Engineer: The target is a helix-turn-helix protein from Lewinellaceae, possibly a single domain of it, and the binder is a nanobody.

Target: MPIDPPRSYRKRDATWERLLRLMQEKKPYLDTKLVQQDIARQLHVSNRTLSRTLGEKANLHFSAFINQFRVEEARLLLRNENLSHLSLEAVAQMAGFNSRAVFYRCFTNMEKMSPAQFRANPRKNY

Starting design: QVQLVESGGGLVQPGRSLRLSCAASGYTSSIYIMAWYRQAPGKQRELVASINIGGSTVYADSVKGRFTISRDNGKNTVYLQMNSLKPEDTAVYYCNVIVRSYWGQGTQVTVSS

A model of the two together, with the target as the first chain:
Amino acid sequence: MPIDPPRSYRKRDATWERLLRLMQEKKPYLDTKLVQQDIARQLHVSNRTLSRTLGEKANLHFSAFINQFRVEEARLLLRNENLSHLSLEAVAQMAGFNSRAVFYRCFTNMEKMSPAQFRANPRKNY
Amino acid sequence: QVQLVESGGGLVQPGRSLRLSCAASGYTSSIYIMAWYRQAPGKQRELVASINIGGSTVYADSVKGRFTISRDNGKNTVYLQMNSLKPEDTAVYYCNVIVRSYWGQGTQVTVSS
């Protein structure tokens, strides 16, 4: 028996592949003013299709999906010794967050420690 | 500092199978989405398969029905079972977490008679 998914499911598979490529190649999440419409437009899909794709493939809404990438960028910035003099607010902005409160919440939820704690402990192998 | 180590590649005849594995370390929380990519010489790196923390999967059309991605959330490890291999599957295979924009060395898969 063929196991091809319904036609709408295959469209979302293709959208997912293109979304991941866009994230990795262009890093649009670094733009603090990014909105879902911007991504949908670049992928040539509707906002509805993008929302369904994110729910299906990532089990996340748009802002939560984007914040995954922003937190990873912040992790890299906080570990970069050449940037150790940057304020945590500057790190948040460089990672694409426009709110210190949102940055701290997202980072702490994902890393299980504050950004300040993370920077102070560059090696956590214990 | 996230490290990903791919393994399991090799030279195999068409129609044979390989199982790739990849362990991610350096994350203190669960990794939401893990993926396998591949890059053949002169071609752009492409998504082969992804799997989210709940087990939902995505496959490239070229590998559907032949490849199976799976994960062990307790070890932050992702696997790729590759069956019915074809010469067109020849590539360097990379694992990654989708949020990471940098890549390891990968593991070579060569399908040739």

How does the nanobody sit?

Analyst: Every structure here, and every verdict on binding, comes from computation rather than measurement. Numbering runs sequentially along each chain, not by an antibody scheme. The binder's CDR3 lies against a hydrophobic patch formed by the target's helical Trp16, Leu20, Phe65 and Phe69. CDR1 hydrogen-bonds to target Glu72 and Glu111, CDR2 meets Trp16 and Lys57, and the framework reaches Asp13, Glu17, Arg21 and Gln24.

Engineer: What about threonine 57 to valine, tyrosine 59 to phenylalanine and isoleucine 98 to threonine in the binder?

Analyst: The first two lack steady contacts, while Ile98 rests on that hydrophobic patch. The mutant scores far below the starting design, with no reliable pose. A smaller, polar residue probably suits the patch poorly, though the mutations aren't separated.

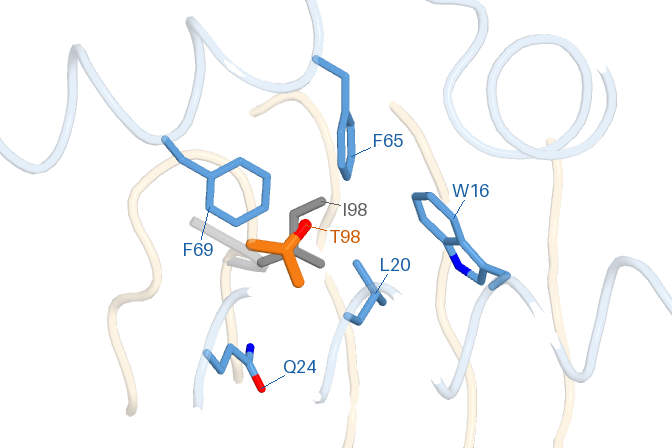
Isoleucine 98 to threonine, overlaid on the earlier pose by target Trp16, Leu20, Phe65 and Phe69, with the old side chain gray, the new orange and the target blue. Here and below, any dashes link polar atoms that lie close in one sampled model; some don't hold up in repeat predictions, and the text doesn't count them.

Engineer: And asparagine 52 to leucine, tyrosine 59 to glutamine and valine 99 to leucine?

Analyst: Asn52 grazes target Lys57, Ala58 and Asn59, Tyr59 is free, and Val99 packs against target Gln68, Phe69 and Glu72. Computed binding goes down sharply, and no dependable pose emerges. Leucine may fit Val99's space badly.

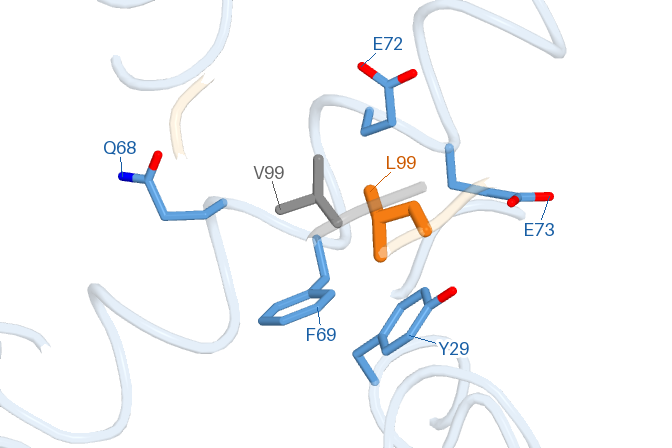
Valine 99 to leucine near target Gln68, Phe69 and Glu72.

Engineer: Serine 29 to asparagine, tyrosine 32 to histidine and valine 99 to threonine?

Analyst: Ser29 hydrogen-bonds to the target's Met110 backbone, Tyr32 leans on its Leu60 and Gln68, and Val99 sits as before. Predicted binding is about unchanged, so the starting design remains the running best. All three replacements keep those contacts, threonine plausibly because it shares valine's shape. His32 adds a hydrogen bond to the target's Ala58 backbone, but binder Tyr27 and Thr28 each lose one.

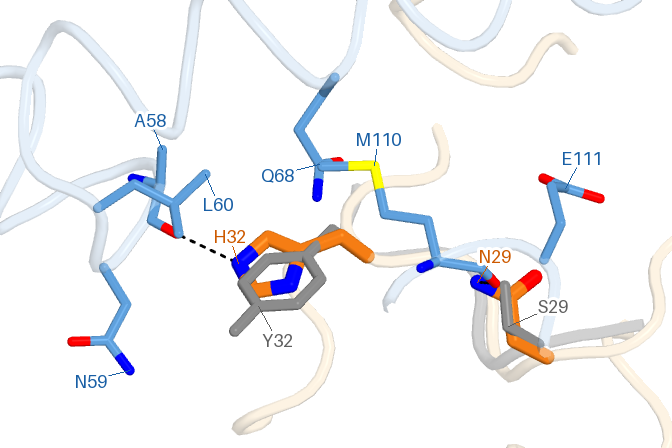
Tyrosine 32 to histidine and serine 29 to asparagine, with target Ala58, Leu60, Gln68 and Met110.

Engineer: How about isoleucine 33 to threonine, valine 99 to methionine and tyrosine 102 to glutamate?

Analyst: Ile33 covers target Trp16 and Ala58, Val99 lies by Phe69, and Tyr102 has no steady partner. This set is predicted to diminish binding greatly, leaving the pose uncertain. Lost hydrophobic cover or methionine's length could be responsible.

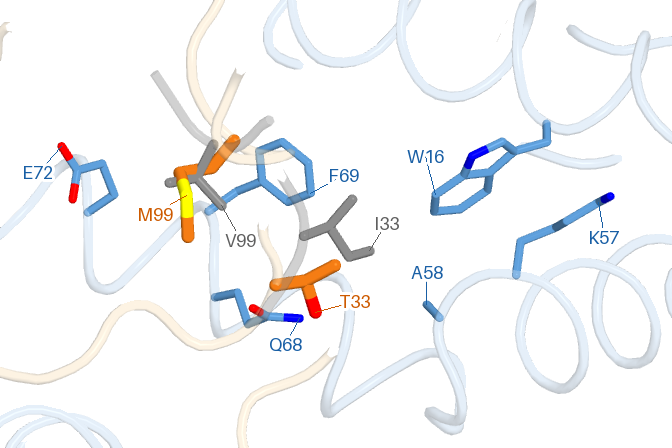
Valine 99 to methionine and isoleucine 33 to threonine, with target Trp16, Ala58 and Phe69.

Engineer: Tyrosine 32 to phenylalanine, asparagine 52 to lysine and tyrosine 102 to leucine?

Analyst: Tyr32 contacts target Leu60 and Gln68, Asn52 skims the stretch around Lys57, and Tyr102 is unengaged. The mutant is predicted to bind far more weakly and has no trustworthy pose. The new lysine might repel target Lys57, but nothing isolates it.

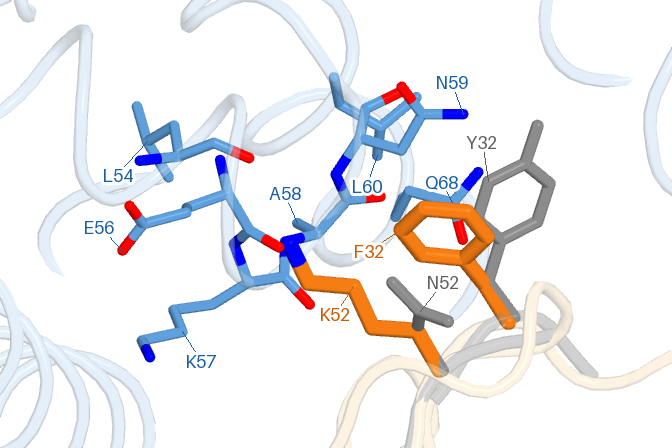
Tyrosine 32 to phenylalanine and asparagine 52 to lysine, overlaid on the earlier pose by target Lys57, Leu60 and Gln68.

Engineer: What does arginine 100 to glycine do alone?

Analyst: Arg100 only brushes target Gln24. Computed binding drops steeply, with no settled pose. So light a contact doesn't explain that; glycine may loosen CDR3 in this particular design.

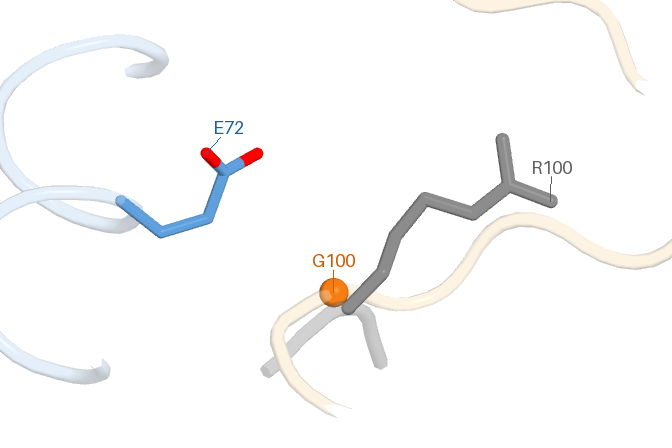
Arginine 100 to glycine near target Glu72.

Engineer: Valine 99 to serine with serine 101 to alanine?

Analyst: Val99 packs around target Phe69, and Ser101 hydrogen-bonds to target Lys27. The pair scores far below the running best and can't be placed confidently. Serine offers less packing surface and alanine has no hydroxyl, so both may contribute.

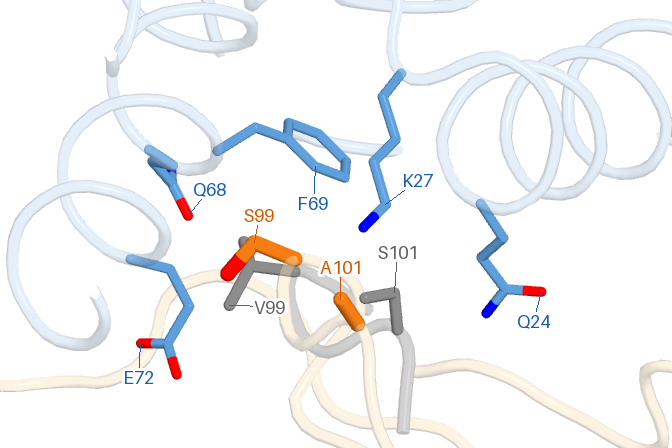
Valine 99 to serine and serine 101 to alanine, with target Lys27, Phe69 and Glu72.

Engineer: Threonine 57 to methionine with tyrosine 59 to tryptophan?

Analyst: Neither original touches the target steadily. Computed binding goes down. The replacements make no steady contact either, yet hydrogen bonds from binder Thr28 to target Glu111 and binder Arg45 to target Arg21 disappear. The effect seems indirect.

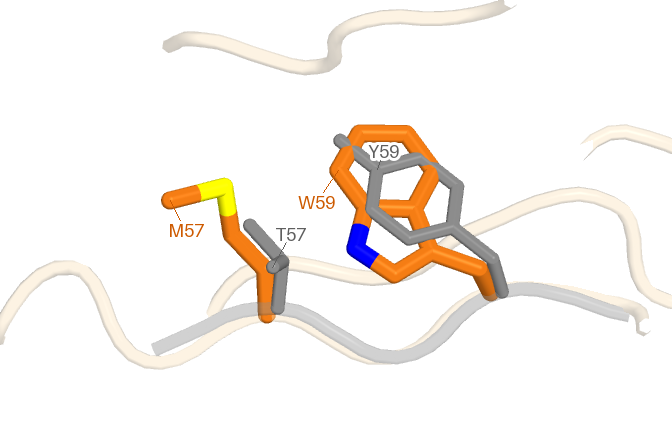
Tyrosine 59 to tryptophan and threonine 57 to methionine, with no target residue close enough to draw.

Engineer: Valine 58 to threonine, isoleucine 98 to asparagine and arginine 100 to glycine?

Analyst: Val58 rests on target Trp16 and Lys57, Ile98 on the hydrophobic patch, and Arg100 hardly reaches Gln24. The mutant is predicted to bind much more weakly, without a credible pose. The glycine alone already does that, so the cost of the polar replacements is unclear.

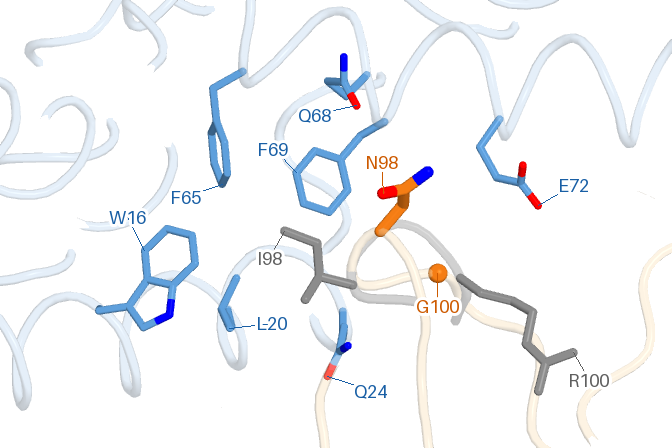
Isoleucine 98 to asparagine and arginine 100 to glycine, overlaid on the earlier pose by target Trp16, Leu20, Phe69 and Glu72.

Engineer: Tyrosine 32 to histidine, serine 50 to histidine and isoleucine 98 to methionine?

Analyst: Tyr32 lies on target Leu60 and Gln68, Ser50 hydrogen-bonds to Trp16, and Ile98 occupies the patch. The mutant scores far below the running best, its pose unresolved. His32 is tolerated in an earlier mutant, so crowding by His50 or a poor fit of Met98 seems likelier.

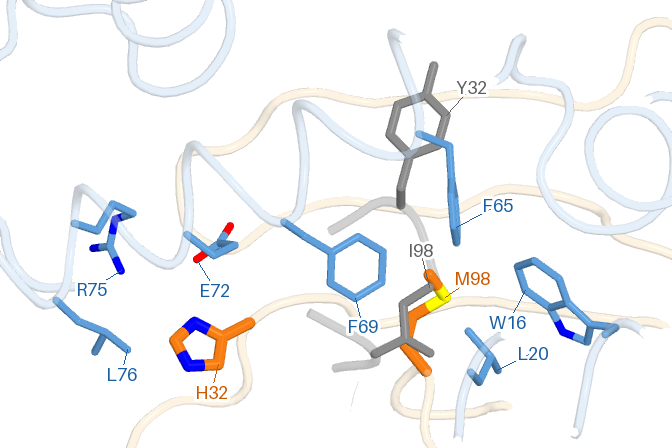
Isoleucine 98 to methionine and tyrosine 32 to histidine, with target Trp16, Leu20, Phe65 and Phe69.

Engineer: And serine 56 to threonine?

Analyst: Ser56 just grazes target Glu56. This mutation is predicted to boost binding and gives a new running best. Thr56 still only grazes Glu56; elsewhere, binder Tyr27 gains packing on target Arg75, and binder Arg45 loses its backbone hydrogen bond. The local contacts don't explain the gain, though a branched side chain might steady CDR2.

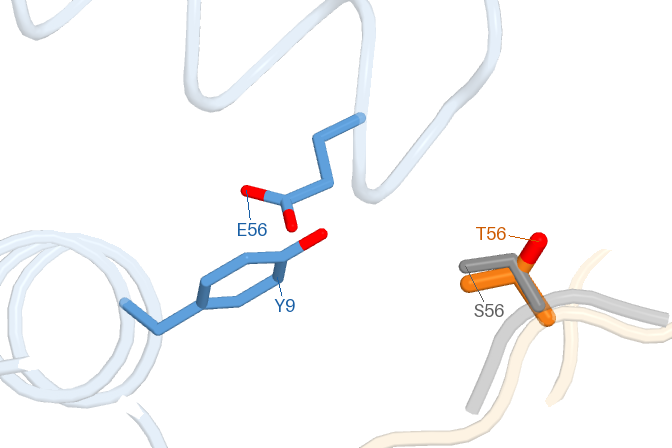
Serine 56 to threonine, with target Tyr9 and Glu56.

Engineer: On that design, isoleucine 33 to leucine and asparagine 52 to threonine?

Analyst: Ile33 packs on target Trp16 and Ala58, and Asn52 now hydrogen-bonds to the target's Lys57 backbone. Computed binding goes up, and both mutations carry forward. Leu33 keeps Trp16 while Thr52 takes over Ala58, perhaps a snugger arrangement. The backbones of binder Arg45 and Leu47 gain hydrogen bonds to target Arg21 and Glu17. However, binder Tyr37 loses its bond to Gln24, Ile98 leaves Trp16, and Asp61 nears the target's like-charged Asp13.

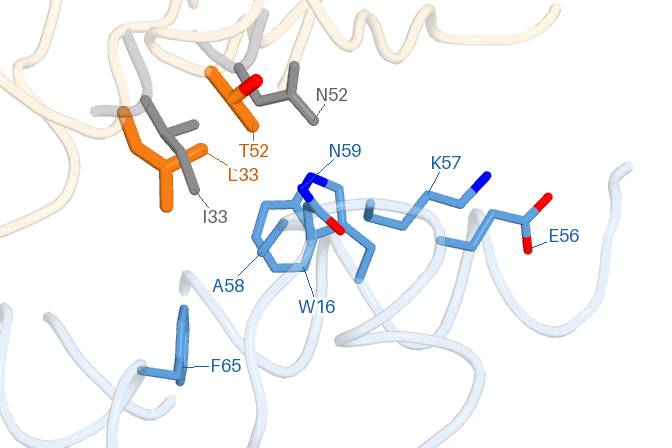
Isoleucine 33 to leucine and asparagine 52 to threonine, with target Trp16, Lys57 and Ala58.

Engineer: Then tyrosine 32 to phenylalanine, tyrosine 59 to valine and arginine 100 to glycine?

Analyst: Here Tyr32 hydrogen-bonds to the target's Ala58 and Asn59 backbone and contacts Leu60 and Gln68. Tyr59 is free, and Arg100 forms a salt bridge with target Glu72. The mutant is predicted to bind more tightly and becomes the running best.

The pose shifts. Phe32 packs against target Leu60, Phe65, Gln68 and Phe69, and its backbone hydrogen-bonds to Glu72. Val59 stays free, and Gly100 skims target Leu76. Binder Leu33 reaches target Leu20 and Ser29 bonds to Glu111, while neighbouring CDR1 residues give up contacts. Shedding the hydroxyl may let the ring settle among hydrophobic residues, but the credit belongs to the set. Phe32 and Gly100 both appear in lower-scoring mutants, so context apparently matters.

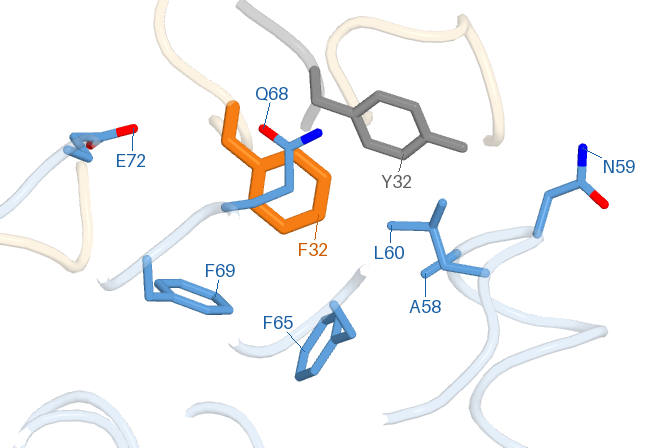
Tyrosine 32 to phenylalanine, with target Leu60, Phe65, Gln68, Phe69 and Glu72.

Engineer: Tyrosine 27 to aspartate with asparagine 96 to leucine?

Analyst: Tyr27 lightly touches target Lys124, Asn125 and Tyr126, and Asn96 hydrogen-bonds to target Gln24. The pair is predicted to diminish binding severely, and no reliable pose remains. Leucine's side chain can't make that bond, which may be part of the reason.

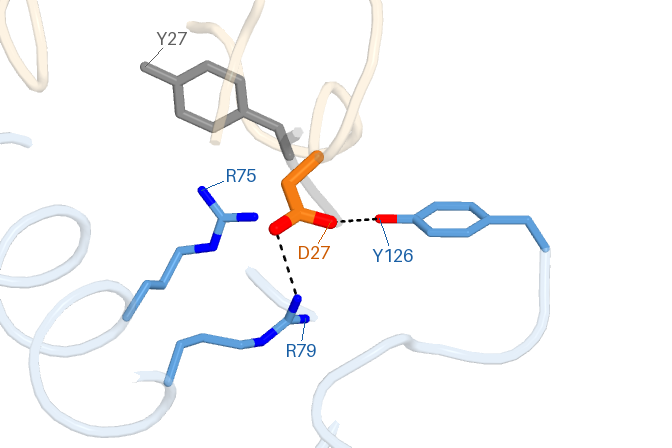
Tyrosine 27 to aspartate, with target Arg75, Arg79 and Tyr126.

Engineer: Asparagine 96 to serine with serine 101 to glutamine?

Analyst: Asn96 holds target Gln24, which Ser101 now only brushes, along with Lys27. The mutant scores far below the running best. Ser96 makes no steady contact, and Gln101 merely skims the target around Phe69 and Glu73. Serine is probably too short to reach Gln24, although position 96 never changes alone.

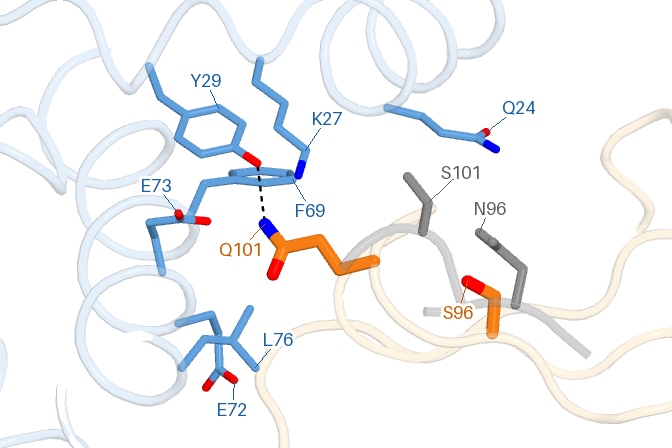
Serine 101 to glutamine and asparagine 96 to serine, with target Gln24, Lys27, Phe69 and Glu73.

Engineer: Isoleucine 31 to leucine, glycine 100 to threonine and tyrosine 102 to valine?

Analyst: Ile31 grazes target Glu72, and the other two graze Leu76. Computed binding goes down. Leu31 and Val102 lack steady contacts, while Thr100 packs on Glu72. Binder Tyr27 and Ser30 gain contacts, but Phe32 loses target Phe65, Phe69 and its bond to Glu72. A side chain at position 100 may disturb the arrangement that seats Phe32.

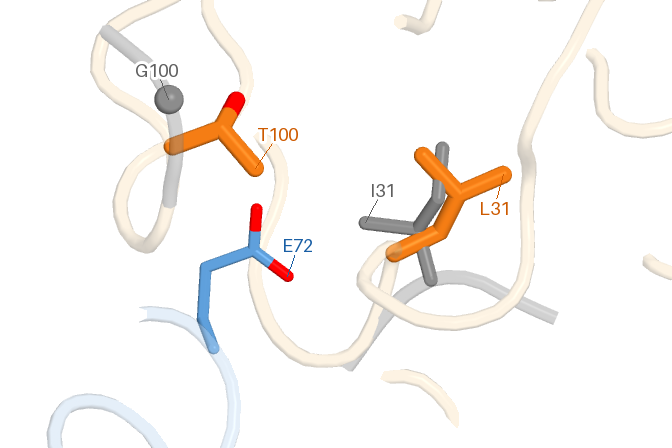
Glycine 100 to threonine and isoleucine 31 to leucine near target Glu72, with the old binder overlaid on the new pose.

Engineer: Which design comes out best overall?

Analyst: The one carrying Phe32, Leu33, Thr52, Thr56, Val59 and Gly100. It scores far above the start, with a confidently predicted interface.

Final design: QVQLVESGGGLVQPGRSLRLSCAASGYTSSIFLMAWYRQAPGKQRELVASITIGGTTVVADSVKGRFTISRDNGKNTVYLQMNSLKPEDTAVYYCNVIVGSYWGQGTQVTVSS

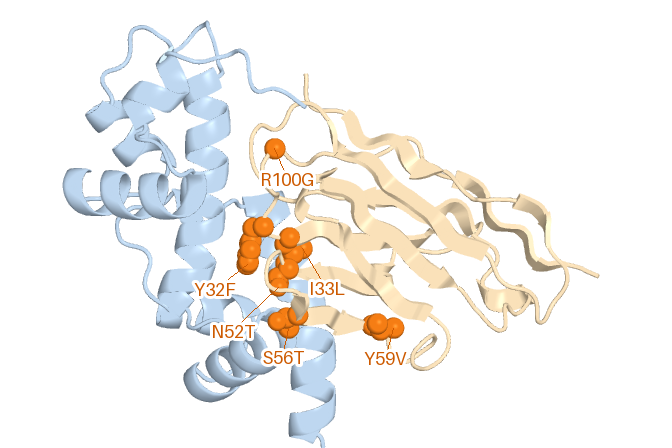
The whole final complex, target pale blue and binder pale orange, with side chains that differ from the start as orange spheres.

Engineer: What does this target want from a binder?

Analyst: The predictions favor hydrophobic cover for its helices: binder Phe32 on target Leu60, Phe65 and Phe69, Leu33 on Trp16 and Leu20, Ile98 on Leu20, Met23 and Phe69, and a compact, branched Val99 by Phe69 and Leu76. In CDR2, they favor the modest side chains of Thr52, Thr56 and Val58 along target Lys57 to Asn59. Hydrogen bonds complete the interface, from binder Ser29 to target Glu111, Ser50 to Trp16 and Asn96 to Gln24.

They disfavor replacing Ile98 or Asn96, lengthening or shrinking Val99, and adding bulk at binder positions 50 and 57, though all of that evidence comes from combined mutations. Glycine at 100 is favored only with the other changes that accompany it.